A site that is largely apolar, yet edged with charges and exposed backbone, asks a binder to cover hydrocarbon while finding partners for polar groups. This one lay on a baseplate protein J-like domain-containing protein from Thalassospira, and the binder was a 122-residue nanobody. All structures and outcomes described here were computed, and none was checked by experiment.

Target sequence, possibly a single domain: MGESLGGPYSAVPDWPGRDASDIGHARITAFLVLDIQQSREKAEYVRNRIISQVATADPVLPEDDIVMNAYSVSIGPVTSVIEPTIDDTGEAPVAVHTADLLAAVERRIADIGTVWSGR

Starting nanobody: EVQLLESGGGEVQPGGSLRLSCAASGFTFSDYVMSWYRQAPGKQREWVSTIFQGGKTMYAESVKGRFTISRDNAKNTLYLQMSSLRAEDTAVYYCAKIVDDDPRLGKVSKSWGQGTLVTVKP

Co-folded model of the target and the binder:
């Protein structure tokens, strides 16, 4: 039994390869919990932006960031940066592997789809 | 120096299969995201598929379910298994090494191979 979360963390995202001690994975979890939540539309938007960045693999302009309430995400084809949208929290920007962000949002989409189809 | 050498192209009938290879040298292959692109005559180069360092894969919609990207880090080789080929798949296929330094600044660089021609007869 996985004991990393305990008690009431049933809503904490998990995806193949997630490591609770990895700073990047922790930031991705926070992004999923605070901004994406249970919105298929938001998760698909992020996924589609990742696909676009991977497909073009071209320079990203700053205005192309995804800006949500808690975090803003700058997506590159290899590395993405997740940082507080409002910088008064003291949180630092965190660089993550784009593949990990992709895996996380894809799992969220699948989990939401499973709930809808298995109702 | 970075070198990417594609091979495995050729002529094939519709519905056929081919496997493309890309031999990499001059860099630590396992550290990089690798991609396949293709360019049909008179068209822009378009993305086909990507495989990340950890093995996660992505595909363009037009090839999903028909093409499989893979890598063998011990042999420094990238592969593209193509099946159910169509006339629209006719193109020069390119292997690419992808690097970004800082997505907040939008810096991406790509290194290309010479390409290998795939012709699917009408």
């Amino acid at each position: 039994m996985g004991e990393s979360l305990g008690g009431p963390y049933s809503a904490v995202p998990d995806w193949p390869g997630r490591d609770a001690s990895d700073i990047g994975h922790a930031r991705i979890t926070a992004f999923l919990v605070l901004d994406i939540q249970q919105s298929r539309e938001k998760a698909e938007y992020v996924r589609n932006r990742i696909i676009s960045q991977v497909a073009t693999a071209d320079p990203v302009l700053p205005e192309d960031d995804i800006v949500m309430n808690a975090y803003s995400v700058s997506i590159g084809p290899v590395t993405s940066v997740i940082e507080p949208t409002i910088d008064d929290t003291g949180e630092a920007p965190v660089a993550v592997h784009t593949a990990d962000l992709l895996a996380a949002v894809e799992r969220r989409i699948a989990d939401i789809g499973t709930v809808w189809s298995g109702r | 120096e970075v070198q990417l050498l594609e091979s495995g192209g050729g002529e094939v009938q519709p519905g056929g299969s081919l496997r493309l290879s890309c031999a990499a040298s001059g860099f630590t292959f396992s550290d990089y995201v690798m991609s396949w692109y293709r360019q049909a005559p008179g068209k822009q180069r378009e993305w086909v598929s990507t495989i990340f360092q950890g093995g996660k894969t992505m595909y363009a919609e037009s090839v999903k379910g028909r093409f499989t990207i893979s890598r063998d880090n011990a042999k420094n080789t990238l592969y593209l298994q193509m099946s159910s080929l169509r006339a629209e798949d006719t193109a020069v296929y390119y292997c690419a090494k992808i690097v970004d330094d800082d997505p907040r600044l939008g810096k991406v660089s790509k290194s290309w191979g010479q390409g290998t021609l795939v012709t699917v007869k009408p």

Numbering runs sequentially along each chain, without an antibody scheme. The nanobody's CDR2 and nearby framework faced target helices bearing Ile51, Val54, Ala99 and Leu102, while CDR3 followed the target's loop and strands from Ser74 to Glu83. Each variant was made from, and compared with, the best design so far, called the template.

## Variant 1: I98T

I98T in CDR3 was predicted to bind far more weakly. Ile98 had rested against the target's loop residue Val78, and the variant could not be placed reliably. A shorter side chain bearing a hydroxyl probably made a poor partner for valine.

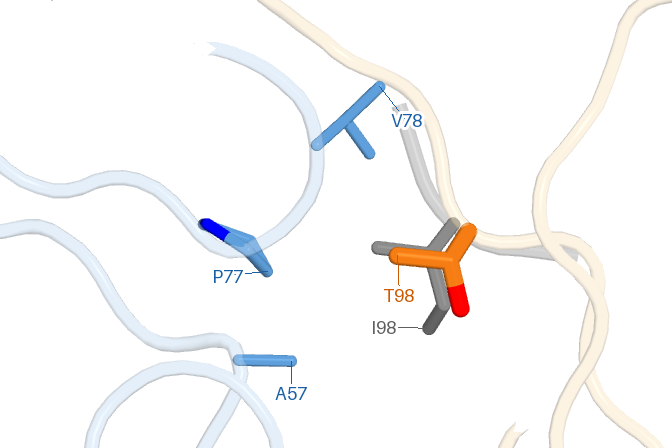
I98T laid onto the template's pose near target Pro77 and Val78, with the old side chain gray, the new one orange and target residues blue. Each close-up shows one of several predicted models, with close polar atoms joined by dashes; the text follows the consensus of the predictions, so the two can differ.

## Variant 2: V33L

The CDR1 substitution V33L scored below the template. Val33 had also touched target Val78, whereas the leucine variant had no dependable pose. Both residues are apolar, so size or shape was the likelier difficulty.

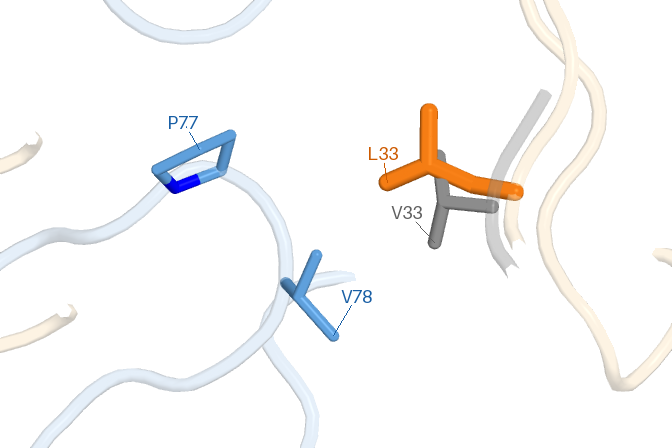
V33L beside target Pro77 and Val78.

## Variant 3: P103S

P103S in CDR3 was predicted to impair binding. Pro103 had lain against the target's strand residues Ser74, Thr79 and Ser80; with serine, the pose was uncertain. Losing the ring may have cost both packing surface and loop stiffness.

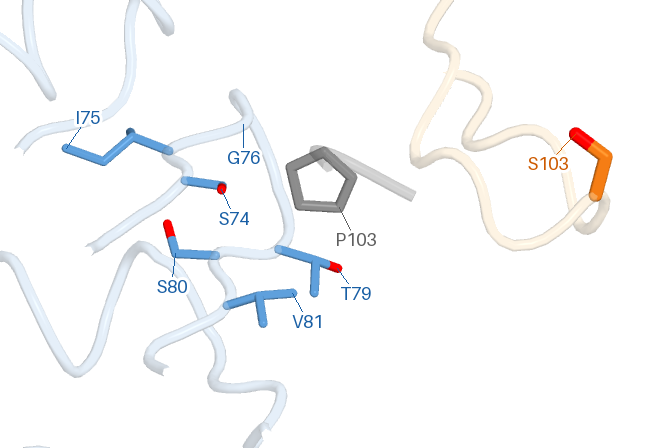
P103S laid onto the template's pose near target Ser74, Thr79 and Ser80.

## Variant 4: M58L

With M58L in CDR2, the nanobody was predicted to bind more tightly, and it became the template. Met58 had touched target Ile50, Ile51, Val54 and Leu102, and leucine kept all but Ile50. Its less flexible side chain may have fitted between these helical residues at a smaller cost in conformational freedom.

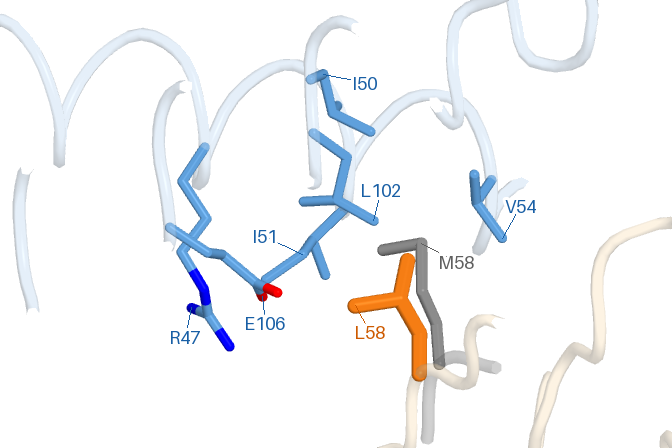
M58L among target Ile50, Ile51, Val54 and Leu102.

## Variant 5: F52V and P103Y

F52V in CDR2, together with P103Y, scored far below the template. Phe52 had met target Ala99, and Pro103 target Thr79, but no reliable complex emerged for the variant. Valine may have been too short or tyrosine too bulky; their effects could not be separated.

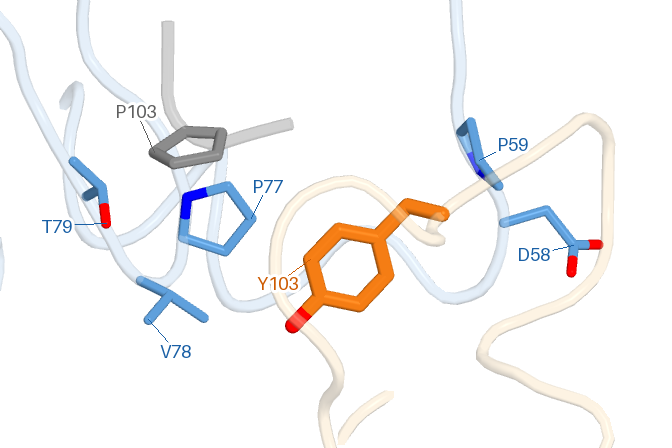
P103Y laid onto the template's pose near target Pro77, Val78 and Thr79.

## Variant 6: P103S

On the Leu58 template, P103S was less likely to bind, by the model. Proline's contact with target Thr79 disappeared, and serine found no lasting partner. A new hydrogen bond from framework Tyr37 to the backbone of target Val54 apparently did not compensate.

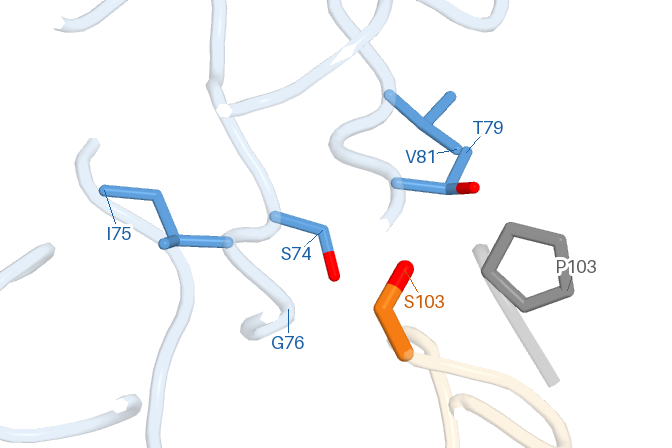
P103S near target Ser74, Ile75 and Thr79, with the template laid onto the variant's pose.

## Variant 7: V33M

V33M was predicted to bind more weakly. Methionine retained valine's contact with target Val78 and also reached target Val54, so the contacts alone did not explain the result. Taken with V33L, it suggested that this position suited a compact side chain.

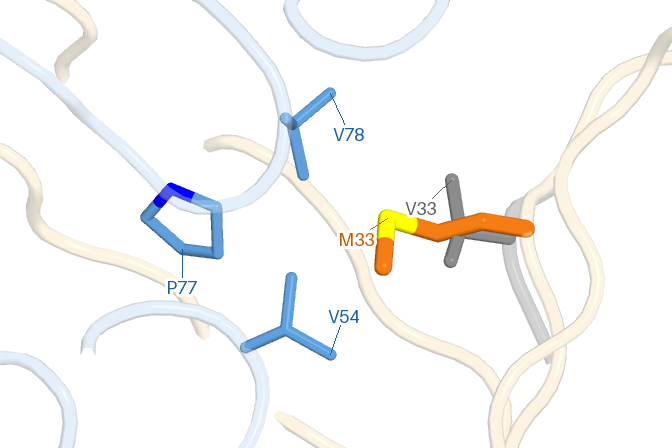
V33M beside target Val54, Pro77 and Val78.

## Variant 8: L58D and D100I

Combining L58D with D100I in CDR3 was predicted to impair binding severely. No trustworthy pose remained. Aspartate would put a charge where Leu58 had met target Ile51, Val54 and Leu102. Asp100 had touched target Val78 and hydrogen-bonded to target Thr79, a bond that an isoleucine side chain cannot make. Either change could have been responsible.

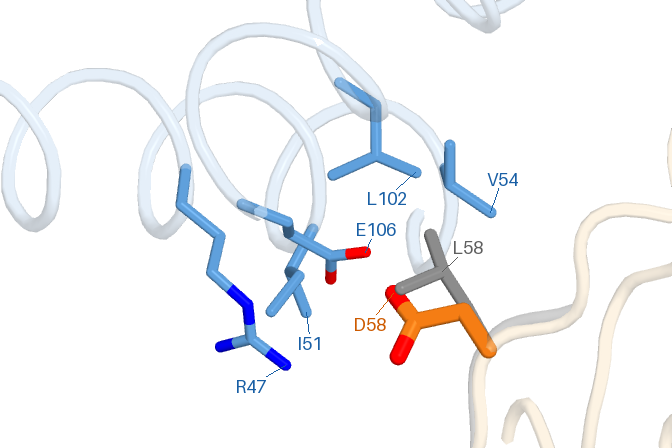
L58D laid onto the template's pose near target Ile51, Val54 and Leu102.

## Variant 9: F52T and L58K

The variant carrying F52T and L58K was far less likely to bind, by the model. Its placement was unresolved. Phe52 and Leu58 had both covered apolar parts of the target helices, which a hydroxyl and a charged amine would presumably suit less well.

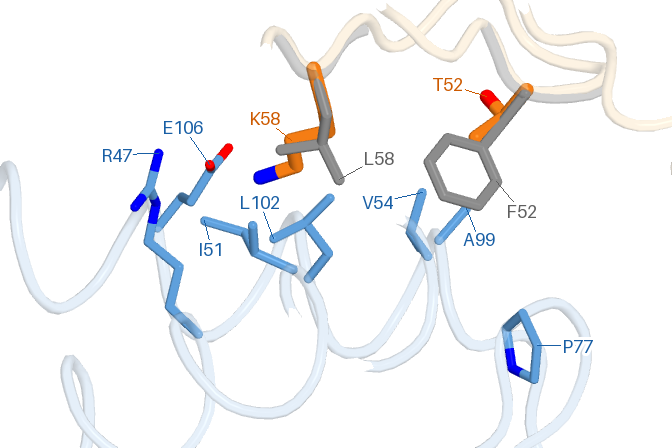
F52T and L58K laid onto the template's pose near target Val54, Ala99 and Leu102.

## Variant 10: F52L

F52L scored below the template. Leucine still reached target Ala99, but the binder's Trp47 lost target Val54 and its Leu58 lost target Leu102. Added contacts from binder Asp100 to target Pro77, Val78 and Thr79 did not make up the difference. The aromatic ring may have helped to seat its neighbors against the helices.

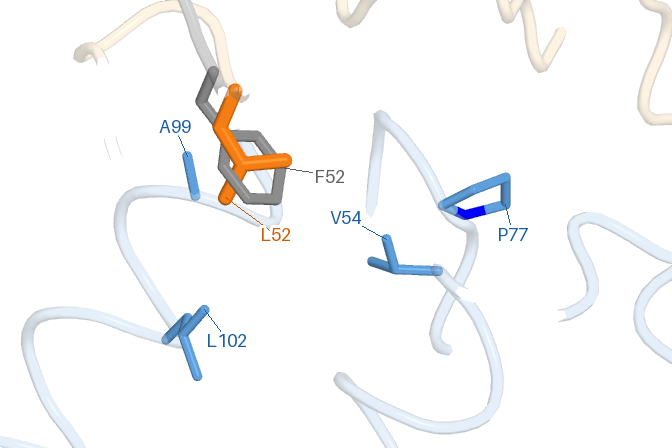
F52L near target Val54, Ala99 and Leu102.

## Variant 11: F52I and V108I

Much weaker binding was predicted for F52I paired with V108I in CDR3. Phe52 had contacted target Ala99, and Val108 target Pro77; the variant gave no credible pose for comparison. Preserving apolar character was evidently insufficient, although neither substitution could be singled out.

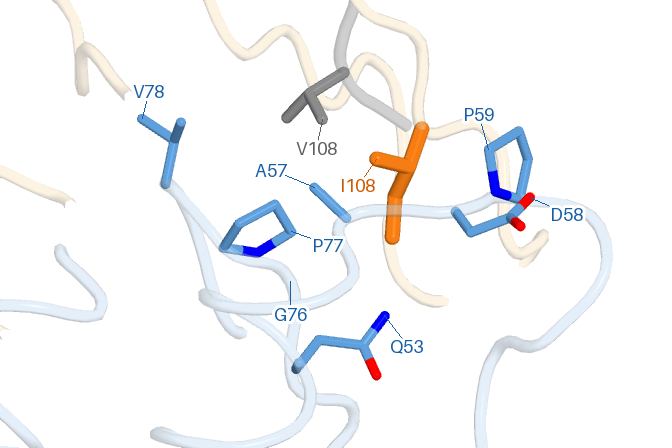
V108I near target Pro59, Pro77 and Val78.

## Variant 12: V99D and L105G

V99D and L105G, both in CDR3, were together predicted to improve binding and were carried forward. Neither original residue had a steady target contact; Asp99 only grazed target Val78, and Gly105 remained unengaged. Binder Pro103, however, gained contacts with target Ser74, Ile75 and Ser80. The pair may have acted indirectly, by letting the loop settle differently.

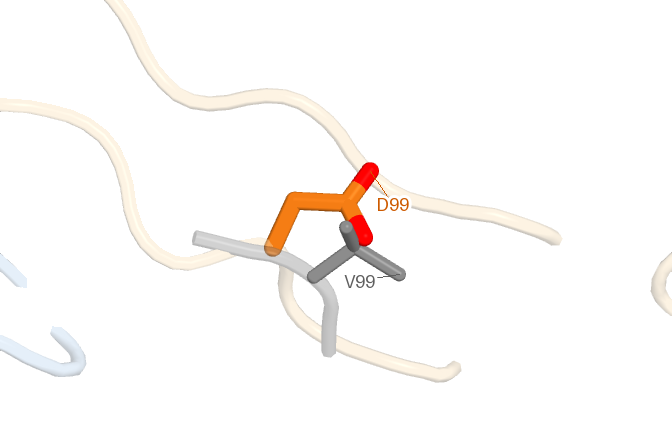
V99D, with no target residue close enough to be drawn.

## Variant 13: K107R

K107R in CDR3 scored above the template and replaced it. Arginine, like lysine, merely brushed target Pro59 and Leu61. Elsewhere, binder Asp101 gained packing against target Gly76 and Pro77 and a hydrogen bond to the backbone of target Val78. Binder Asp100 released target Val78 and Thr79, and Pro103 left target Val81. The benefit may have come from this rearrangement of the loop.

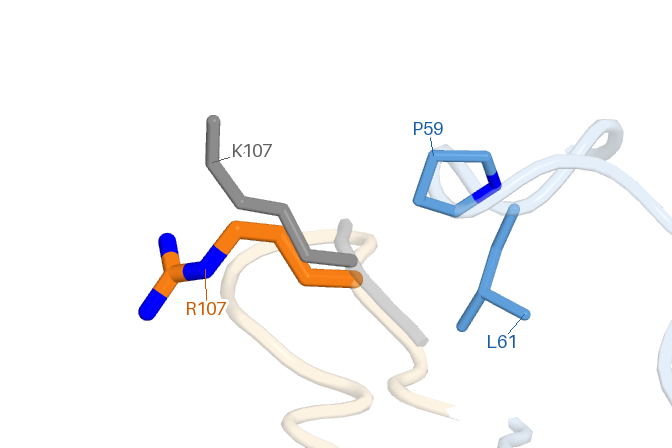
K107R beside target Pro59 and Leu61.

## Variant 14: K56L

K56L in CDR2 left predicted binding about the same and was not retained. Leucine preserved the packing against target Leu102 and Ala103 but gave up lysine's salt bridge to target Glu106. That ion pair perhaps contributed little net stability, as is common where water competes for the charges.

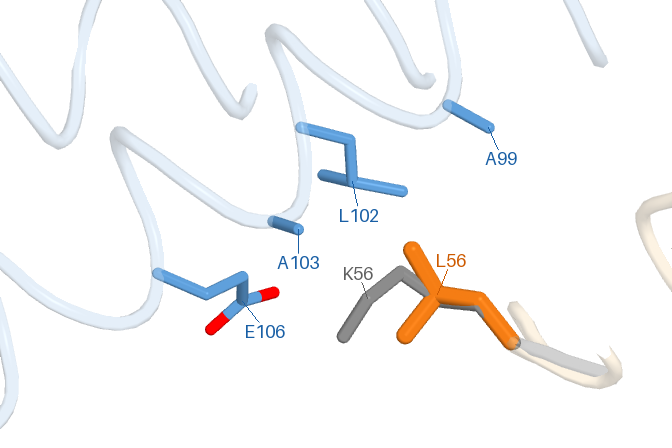
K56L beside target Leu102, Ala103 and Glu106.

## Variant 15: P103I and R104T

P103I with R104T in CDR3 was predicted to bind far more weakly. Ile103 kept target Thr79 but lost proline's contacts with target Ser74 and Ile75. Arg104 had lain against target Val81 and formed a salt bridge with target Glu83, and threonine did neither. Both changes plausibly loosened the hold on the strands.

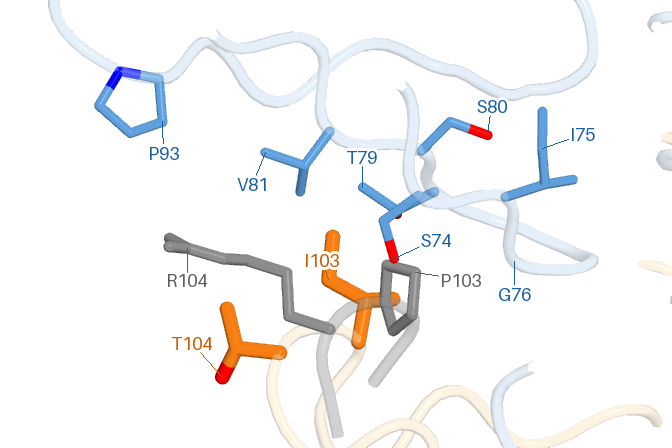
P103I and R104T near target Ser74, Ile75, Thr79 and Val81.

## Variant 16: L58V

L58V scored about level with the template, which kept its leucine. The shorter valine touched target Ile51 but no longer reached target Val54 or Leu102. Apolar character may have mattered more here than the extent of contact.

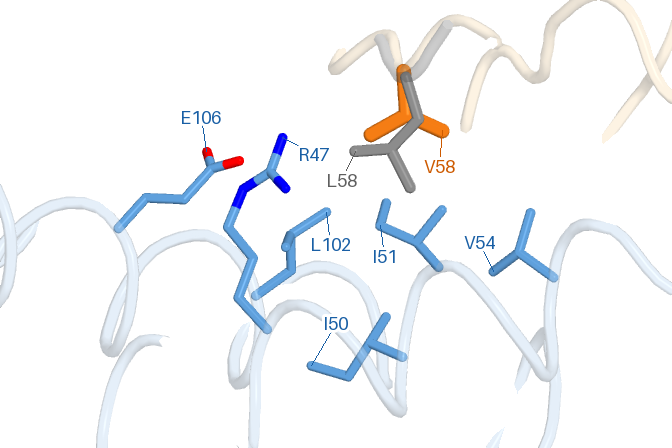
L58V near target Ile51, Val54 and Leu102.

## Variant 17: R104T and V108T

R104T and V108T together were predicted to impair binding greatly. Thr104 again lost arginine's contacts with target Val81 and Glu83. Thr108 kept target Pro77 but lost valine's packing against target Pro59 and Leu61, along with a main-chain hydrogen bond to Pro59. Other contacts shifted too, with binder Ile98 leaving target Val78. R104T had now appeared in two poor variants, but its own effect was not isolated.

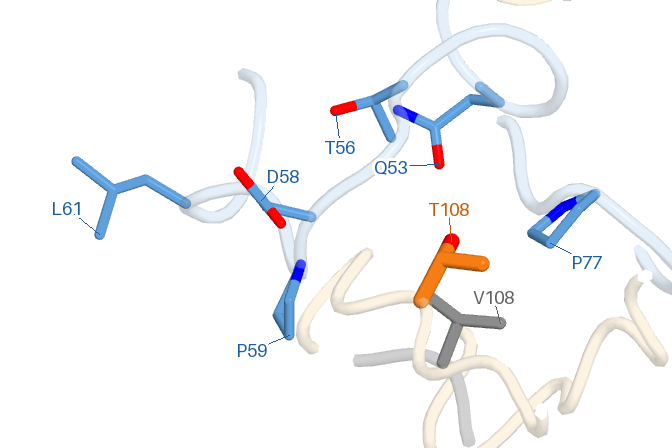
V108T near target Pro59, Leu61 and Pro77.

## Variant 18: L58D and P103S

L58D combined with P103S scored far below the template. Leu58 had engaged the target helices, and Pro103 target Ser74, Ile75 and Thr79; the variant could not be positioned with confidence. P103S alone had done less harm on earlier templates, suggesting an added penalty for charge against the apolar helical patch.

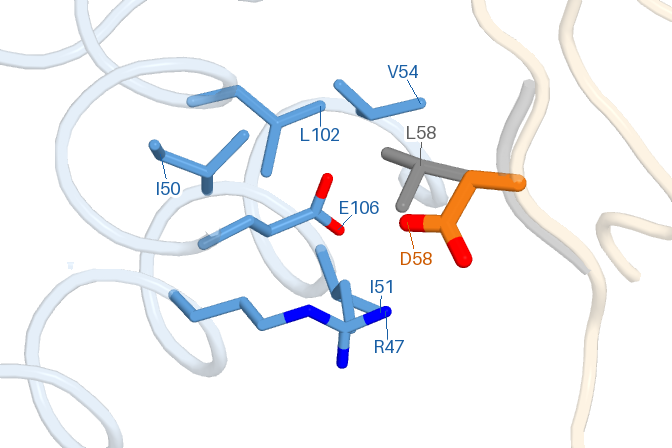
L58D laid onto the template's pose near target Ile51, Val54 and Leu102.

## What the predictions favored

The best design was variant 13, which carried M58L, V99D, L105G and K107R. It scored far above the starting nanobody, and its interface was modelled with confidence.

Final sequence: EVQLLESGGGEVQPGGSLRLSCAASGFTFSDYVMSWYRQAPGKQREWVSTIFQGGKTLYAESVKGRFTISRDNAKNTLYLQMSSLRAEDTAVYYCAKIDDDDPRGGRVSKSWGQGTLVTVKP

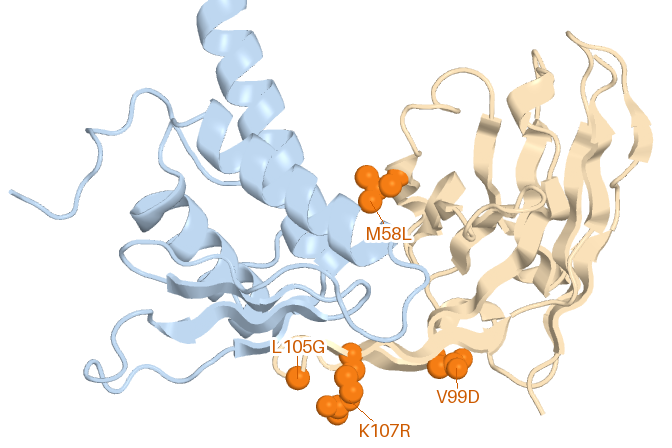
The whole final complex, with the target pale blue, the binder pale orange and side chains that differ from the start as orange spheres.

Against the target helices, the predictions favored an apolar binder face comprising Trp47, an aromatic Phe52 and a branched aliphatic residue at 58, either leucine or valine. Binder position 56 accepted lysine or leucine. Target Val78 was best served by the binder's compact Val33 and apolar Ile98.

Along the target's strands and loops, the favored CDR3 offered a rigid Pro103, a long, cationic Arg104 for target Glu83, and Val108 between target prolines, although the last two were varied only in paired substitutions. Binder Tyr37, Asp101, Gly106, Val108 and Lys110 supplied hydrogen bonds to the target backbone. The Asp99 and Gly105 pair, and Arg107, were preferred despite little direct contact. The predictions argued against longer side chains at binder position 33, threonine at 98, loss of the ring at 52 or 103 and, on the evidence of paired substitutions, a charge at 58.